Mutational analysis of a nanobody designed against a sugar-phosphate isomerase

The target was an RpiB/LacA/LacB family sugar-phosphate isomerase from the Terrabacteria group.

Target sequence: MVRPLADAVARGDVERGIFFCGSGIGPAVAANKIPGVRAAVVENEWSARDGVEHVDVNLLTLGERVIGESLAKSIVDAYLSAKVQGGRHERRRDQIRAMESSPRAEREETKLLKGRVP

Starting nanobody sequence: QVQLVESGGGSVQAGGSLRLSCAASGKTSSLQLLGWFRQAPGKEREGVAALIRIIDSPYYADSVKGRFTVSLDNAKNTVYLQMNSLKPEDTALYYCAATSEIYNGLFNEGAYAYWGQGTQVTVSA

Here is the predicted structure of the unmutated complex.
């Protein structure tokens, strides 16, 4: 299933992976539970390219029941050819990374600052 | 597991054509990324062509684009590399490779789990 691919991406053994399934949705949700994985389901070439350029999506999922073969080729081509963009988009990627590193610590710190129980 | 056996290599003059075959056997139904690599004398092995099986989508190194065509015959579990307009710089040992996962490093050797032993292609000036 998607787990072996997601683990390889998370370990850094490979830069990006592509996973085909029925709708694409479930595997993307599951893969996103693995720290370091940025998975997205897409249905067009613009979203595939945008996901890499702005978010550095490293695991793409495509729904075989949703996307015909010709469109799937276009999406994959766009994904494989896209390059991560720097500048303001780097901040977005940093924010996502930070959420993975200390999501609980950030939440607890915010809770302590905002509304300590008397 | 999976075994890959290349054939179809040989000697040809510049401008000629050859068709390489790669017969796959074993647990072939899980293979999704199929590739052709080559290694010229004194050089590192390099990717030449790749095919994403599930969408029948081919990809090529710039040096061979427009001259080489990769394809798959699912019924025979055989991957082909049609090489047209051959040049002396295409002289190399050609390898078939395959793996079950689709990675963006289509021409990265490390992405491929299974390898053939290679078939020699020699192109005379």
């Amino acid at each position: 299933m998607v787990r072996p691919l997601a683990d390889a991406v998370a370990r850094g053994d490979v830069e990006r992976g592509i996973f085909f399934c029925g709708s694409g949705i479930g595997p993307a949700v599951a893969a996103n539970k693995i720290p370091g994985v940025r998975a997205a389901v897409v249905e067009n070439e613009w979203s595939a390219r945008d996901g890499v350029e702005h978010v550095d999506v490293n695991l793409l999922t495509l729904g075989e029941r949703v996307i015909g073969e010709s469109l799937a080729k276009s999406i994959v081509d766009a994904y494989l050819s896209a390059k991560v963009q720097g500048g303001r988009h780097e901040r977005r990627r940093d924010q996502i990374r930070a959420m993975e590193s200390s999501p609980r610590a950030e939440r607890e710190e915010t809770k302590l600052l905002k509304g300590r129980v008397p | 597991q999976v075994q890959l056996v290349e054939s179809g290599g040989g000697s040809v003059q510049a401008g000629g054509s050859l068709r390489l075959s790669c017969a796959a056997s074993g647990k072939t139904s899980s293979l999704q990324l199929l590739g052709w690599f080559r290694q010229a004398p004194g050089k590192e092995r390099e990717g030449v062509a790749a095919l994403i099986r599930i969408i029948d989508s081919p990809y090529y190194a710039d040096s061979v684009k427009g001259r080489f065509t990769v394809s798959l015959d699912n019924a025979k579990n055989t991957v082909y590399l049609q090489m047209n307009s051959l040049k002396p710089e295409d002289t190399a040992l050609y390898y078939c490779a395959a793996t079950s996962e689709i990675y963006n490093g289509l021409f990265n050797e490390g992405a491929y789990a299974y390898w053939g032993q290679g078939t020699q292609v020699t192109v005379s000036a």

All structures and binding effects described here were inferred by computation, not observed in experiments.

Trial 1 evaluated S57D in CDR2, and this binder was predicted to bind more weakly than the starting design, which served as the reference. Like the serine, Asp57 lay against target Lys73, and it added a salt bridge to that residue. However, binder Asp56 lost its backbone hydrogen bond to Lys73 and came close to target Glu69, while binder Tyr59 traded contact with target Leu80 for Lys73. Repulsion between acidic groups may have outweighed the new bridge.

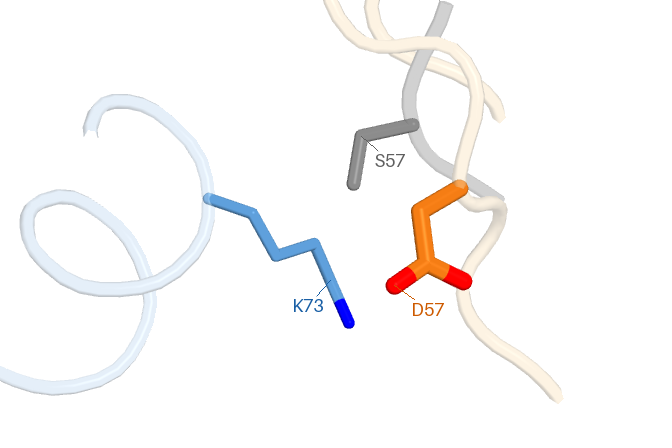
S57D beside target Lys73, with the old binder laid onto the new pose (old side chain gray, new side chain orange, target residues blue). Each close-up shows one of several predicted models, with close polar atoms joined by dashes; the text counts only contacts that most of the models share.

In trial 2, the I102R/N104R mutant was expected to bind far less avidly than the reference. Both original CDR3 residues formed main-chain hydrogen bonds with the target, Ile102 with Ile18 and Asn104 with Arg16. The mutant could not be placed reliably. Arginine plausibly suited neither the nonpolar surface of target Ile18 and Phe20 nor the vicinity of the positive Arg16.

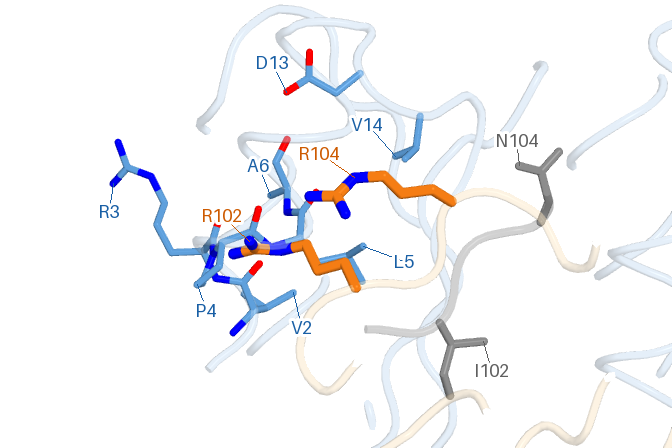
I102R and N104R laid onto the earlier design's pose, with target residues including Pro4, Leu5 and Val14.

The S57N/N104W variant of trial 3 was modelled as a far worse binder than the reference. Ser57 had touched target Lys73, and Asn104 had hydrogen-bonded to target Glu15 and the Arg16 backbone. No dependable complex emerged. Tryptophan may have been too bulky beside this target loop, although its effect was not isolated.

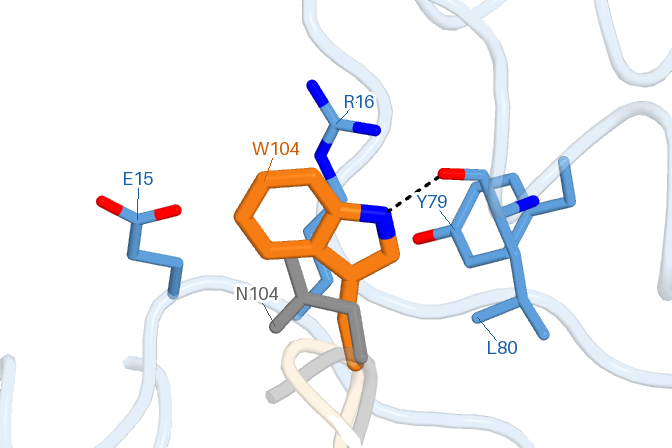
N104W with target Glu15, Arg16, Tyr79 and Leu80.

Trial 4 evaluated S57A, which was predicted to bind about as strongly as the reference and was not retained. Alanine kept the contact with target Lys73, suggesting that the serine hydroxyl contributed little.

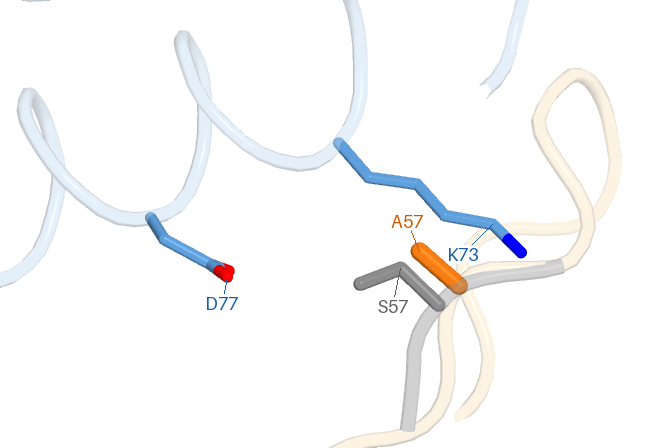
S57A with target Lys73 and Asp77.

In trial 5, the Y59R/I102S mutant was expected to bind much less avidly than the reference. Tyr59 had hydrogen-bonded to Asp77 and rested on Leu80 in a target helix, while Ile102 had covered Ile18 and Phe20 on a target strand. The mutant's binding mode was uncertain. Either mutation could have removed important nonpolar packing.

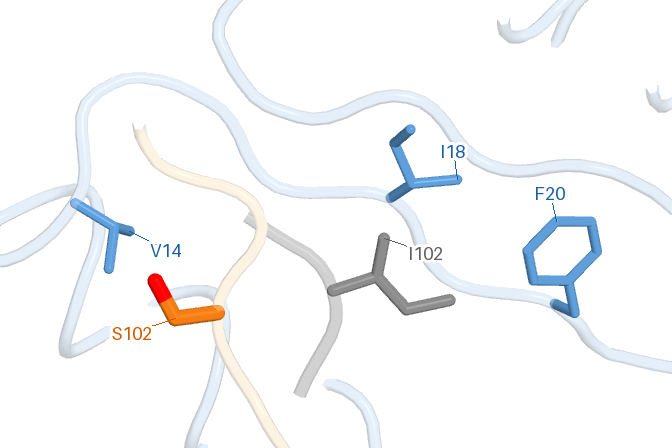
I102S with target Val14, Ile18 and Phe20.

The N104F/L106Y variant of trial 6 was computed to be a much worse binder than the reference. Phenylalanine lacked the hydrogen-bonding amide of Asn104, and tyrosine enlarged the side chain that had met target Leu80. Two new rings may have crowded this part of CDR3, but the modelled complex was too uncertain to show it.

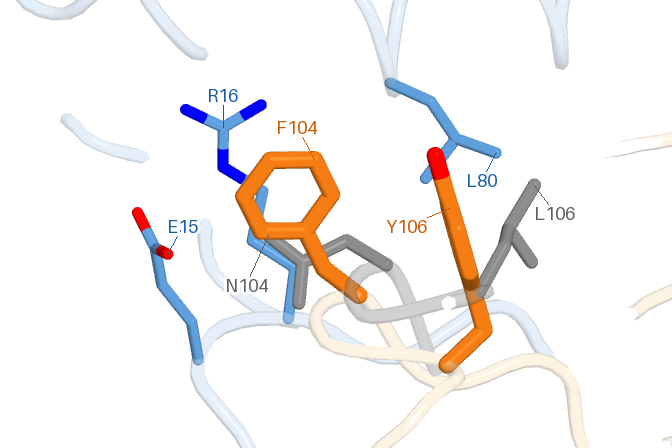
N104F and L106Y with target Glu15, Arg16 and Leu80.

Trial 7 evaluated Y103P, and predicted binding was far weaker than that of the reference. Tyr103 had packed against target Leu5 and Val14, whereas proline only grazed Val14 and nearby residues. The binder backbone at 102 and 104 gained hydrogen bonds to target Tyr79, but in CDR2, Ile55 lost contact with target Phe20 and Asp56 lost its bond to target Lys73. Proline's constrained backbone probably reshaped CDR3 and disturbed the wider fit.

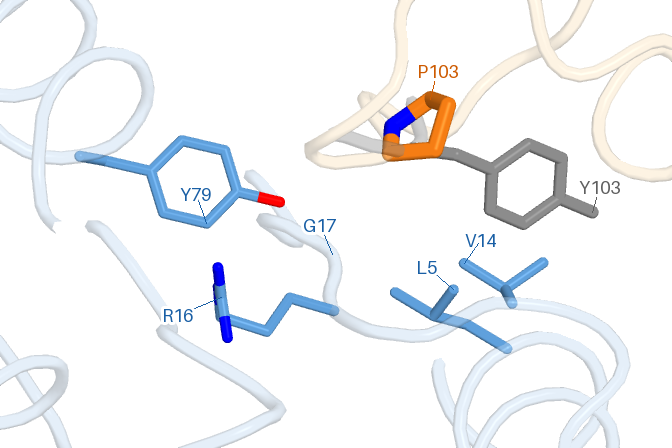
Y103P with target Leu5, Val14, Arg16, Gly17 and Tyr79.

In trial 8, the D56N/Y103D mutant was expected to bind less avidly than the reference. Asn56 lacked the backbone hydrogen bond to target Lys73 and only brushed target Glu69. Asp103 stayed on target Val14 and bonded to the Glu15 backbone, but no longer reached Leu5. A carboxylate may have been a poor match for this nonpolar patch, though either mutation could have been responsible.

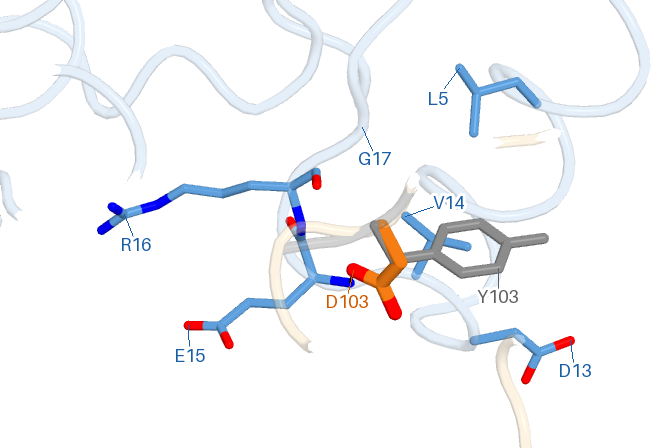
Y103D with target residues including Leu5, Val14 and Glu15.

The I54K/N104A variant of trial 9 was predicted to be a better binder than the reference and replaced it. Lys54 preserved the isoleucine's contact with target Phe20 and added a salt bridge to target Glu64, consistent with lysine's long aliphatic stem and charged tip. Ala104 kept the main-chain pairing and packing with target Arg16 but gave up the asparagine's other hydrogen bonds. The bond from binder Asp56 to target Lys73 also disappeared. The salt bridge was a plausible source of the gain, but the smaller residue at 104 may also have helped.

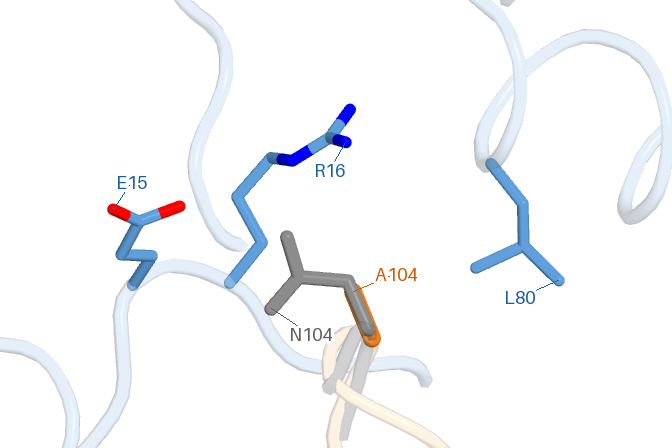
N104A with target Glu15, Arg16 and Leu80.

Trial 10 evaluated S57Q/A104V, which was computed to bind about as strongly as the new reference. Gln57 added a hydrogen bond to target Asp77, and Val104 reached target Ile18, Tyr79 and Leu80 while remaining paired with Arg16. These extra contacts brought no evident net benefit, and neither mutation was kept.

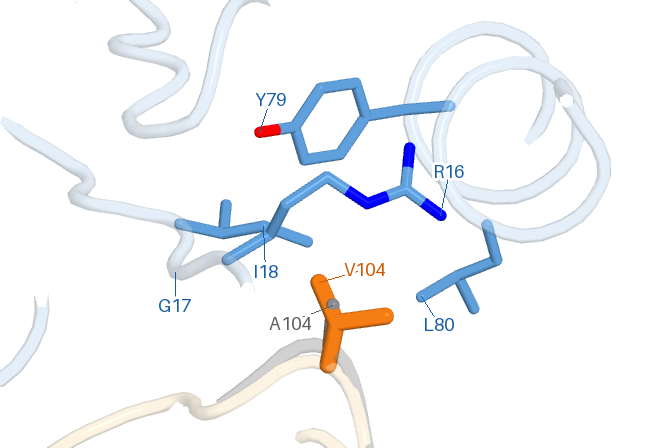
A104V with target Arg16, Gly17, Ile18, Tyr79 and Leu80.

In trial 11, the A111H mutant was expected to bind more avidly than the reference. Ala111 in CDR3 had made no lasting contact, whereas histidine reached target Val14, and the backbone hydrogen bond from binder Asp56 to target Lys73 returned. The ring may have helped by covering more of the nonpolar patch already contacted by binder Tyr103. A111H joined I54K and N104A in the reference.

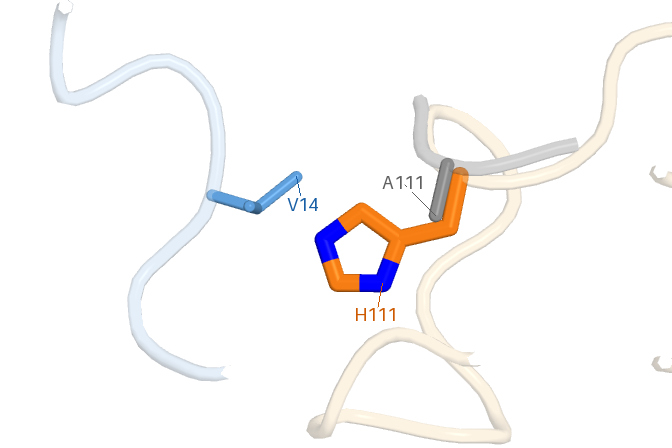
A111H with target Val14.

The E109R/G110K variant of trial 12 was modelled as about as good a binder as the reference and was not adopted. Neither CDR3 position engaged the target consistently before or after mutation, which probably explained the tolerance of so large a change in charge.

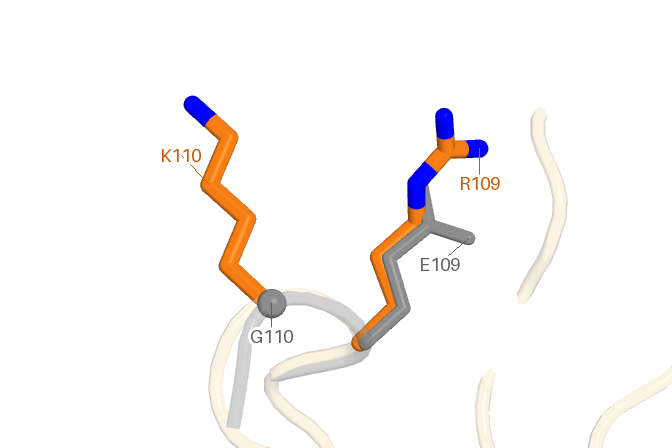
E109R and G110K, with no target residue near enough to be drawn.

Trial 13 evaluated Y103V, and predicted binding roughly matched that of the reference. Valine maintained contact with target Val14 but not Leu5, suggesting that neither the aromatic ring nor its reach to Leu5 was essential. The reference kept Tyr103.

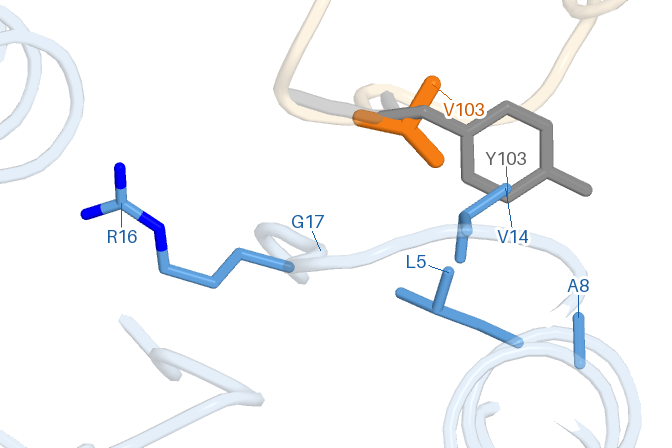
Y103V with target Leu5, Ala8, Val14, Arg16 and Gly17.

In trial 14, the K54A/E101I mutant was expected to bind far less avidly than the reference. Ala54 still touched target Phe20 but lost the packing and salt bridge with Glu64. Ile101 settled against target Leu5, which the glutamate had only skimmed, and binder Ile52 and Tyr103 gained contacts with target Phe20 and Ala8, respectively. The decline despite this added packing pointed to the value of the salt bridge, although a penalty from E101I could not be excluded.

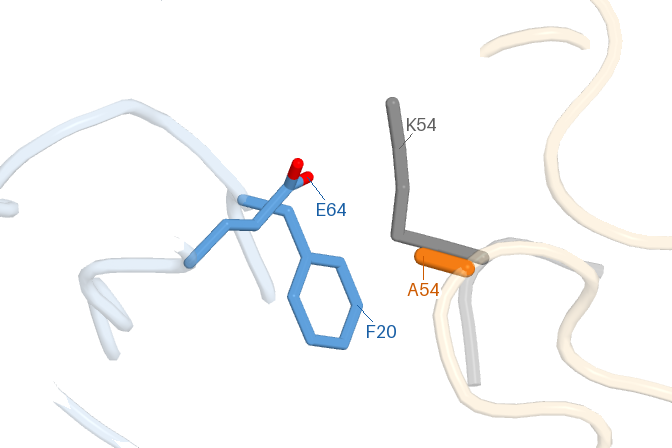
K54A with target Phe20 and Glu64.

The Y103M variant of trial 15 was computed to be a worse binder than the reference. Methionine kept target Val14 and lost Leu5, just as the tolerated valine had, so the contacts did not explain the difference.

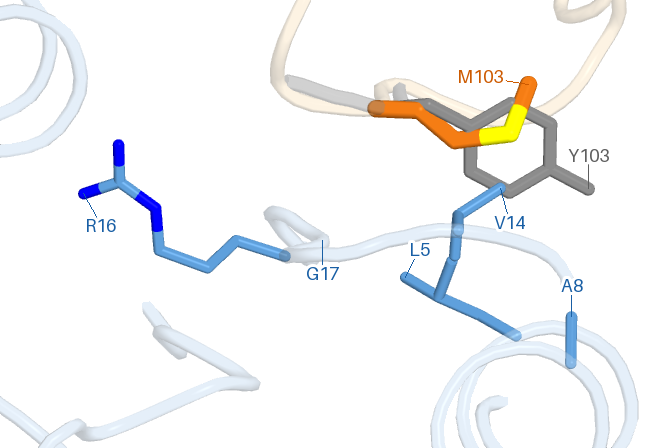
Y103M with target Leu5, Ala8, Val14, Arg16 and Gly17.

Trial 16 evaluated D56E/A104Y, which was predicted to bind more weakly than the reference. Glu56 lost the backbone hydrogen bond to target Lys73 and made only glancing contact with it and with Glu69. Tyr104 retained the pairing with target Arg16 and added contacts with Glu15 and Leu80. A ring could therefore fit at 104, and the cost may have come from accommodating it or from the longer acidic side chain near target Glu69.

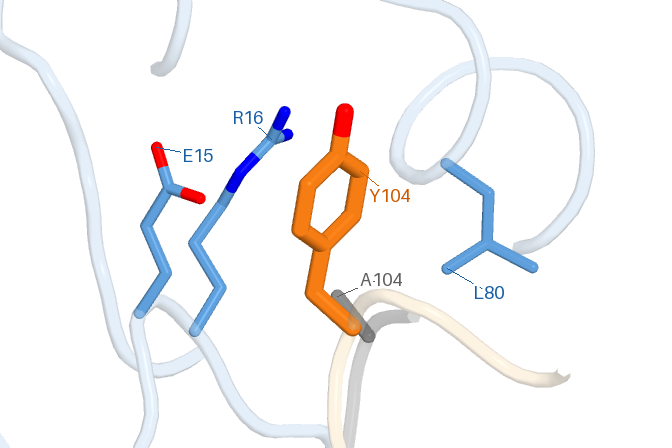
A104Y with target Glu15, Arg16 and Leu80.

In trial 17, the A113S mutant was expected to bind much as the reference did, and it was not retained. Neither alanine nor serine at this CDR3 position made persistent contact with the target, so the added hydroxyl presumably had no partner there.

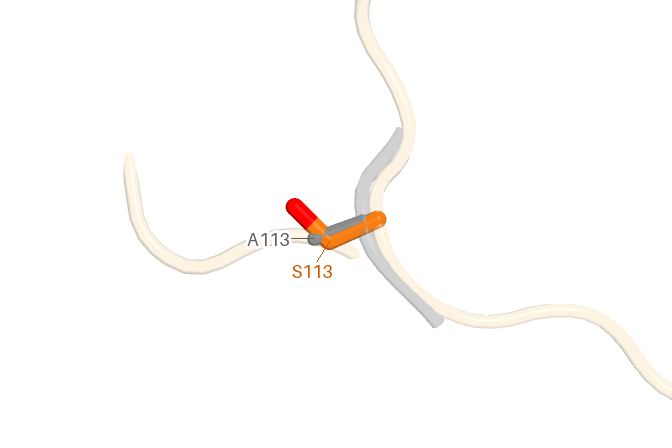
A113S, with no target residue near enough to be drawn.

The best design overall was that of trial 11, carrying I54K, N104A and A111H. It was predicted to bind far better than the starting nanobody, and its interface was modelled with confidence.

Final nanobody sequence: QVQLVESGGGSVQAGGSLRLSCAASGKTSSLQLLGWFRQAPGKEREGVAALIRKIDSPYYADSVKGRFTVSLDNAKNTVYLQMNSLKPEDTALYYCAATSEIYAGLFNEGHYAYWGQGTQVTVSA

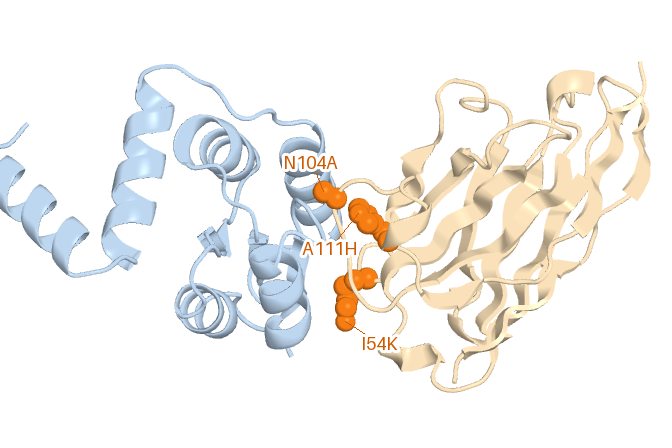
The whole final complex, with the target in pale blue, the binder in pale orange and side chains that differ from the start as orange spheres.

Taken together, the predictions favored a binder that combined nonpolar packing and main-chain pairing with a well-placed charge. In CDR2, this meant lysine at 54 to span target Phe20 and Glu64. The best design also kept the aliphatic Ile55 between target Phe20 and the helix bearing Ala72, Lys73 and Val76, Asp56 beside target Lys73, and Tyr59 against target Asp77 and Leu80. A small neutral residue sufficed at 57. In CDR3, the favored arrangement was a hydrophobic Ile102 on target Ile18 and Phe20, tyrosine or valine at 103 and histidine at 111 on target Val14, a compact residue at 104 paired with the target Arg16 backbone, and Leu106 on target Leu80.

The predictions disfavored aspartate at binder position 57 and proline or methionine at 103. On the weaker evidence of paired mutations, they also argued against polar or charged residues at 102, aspartate at 103, bulky residues at 104, and replacement of Lys54, Asp56, Tyr59 or Leu106. Mutations at 109, 110 and 113 offered no predicted advantage, and additional contacts did not by themselves ensure one.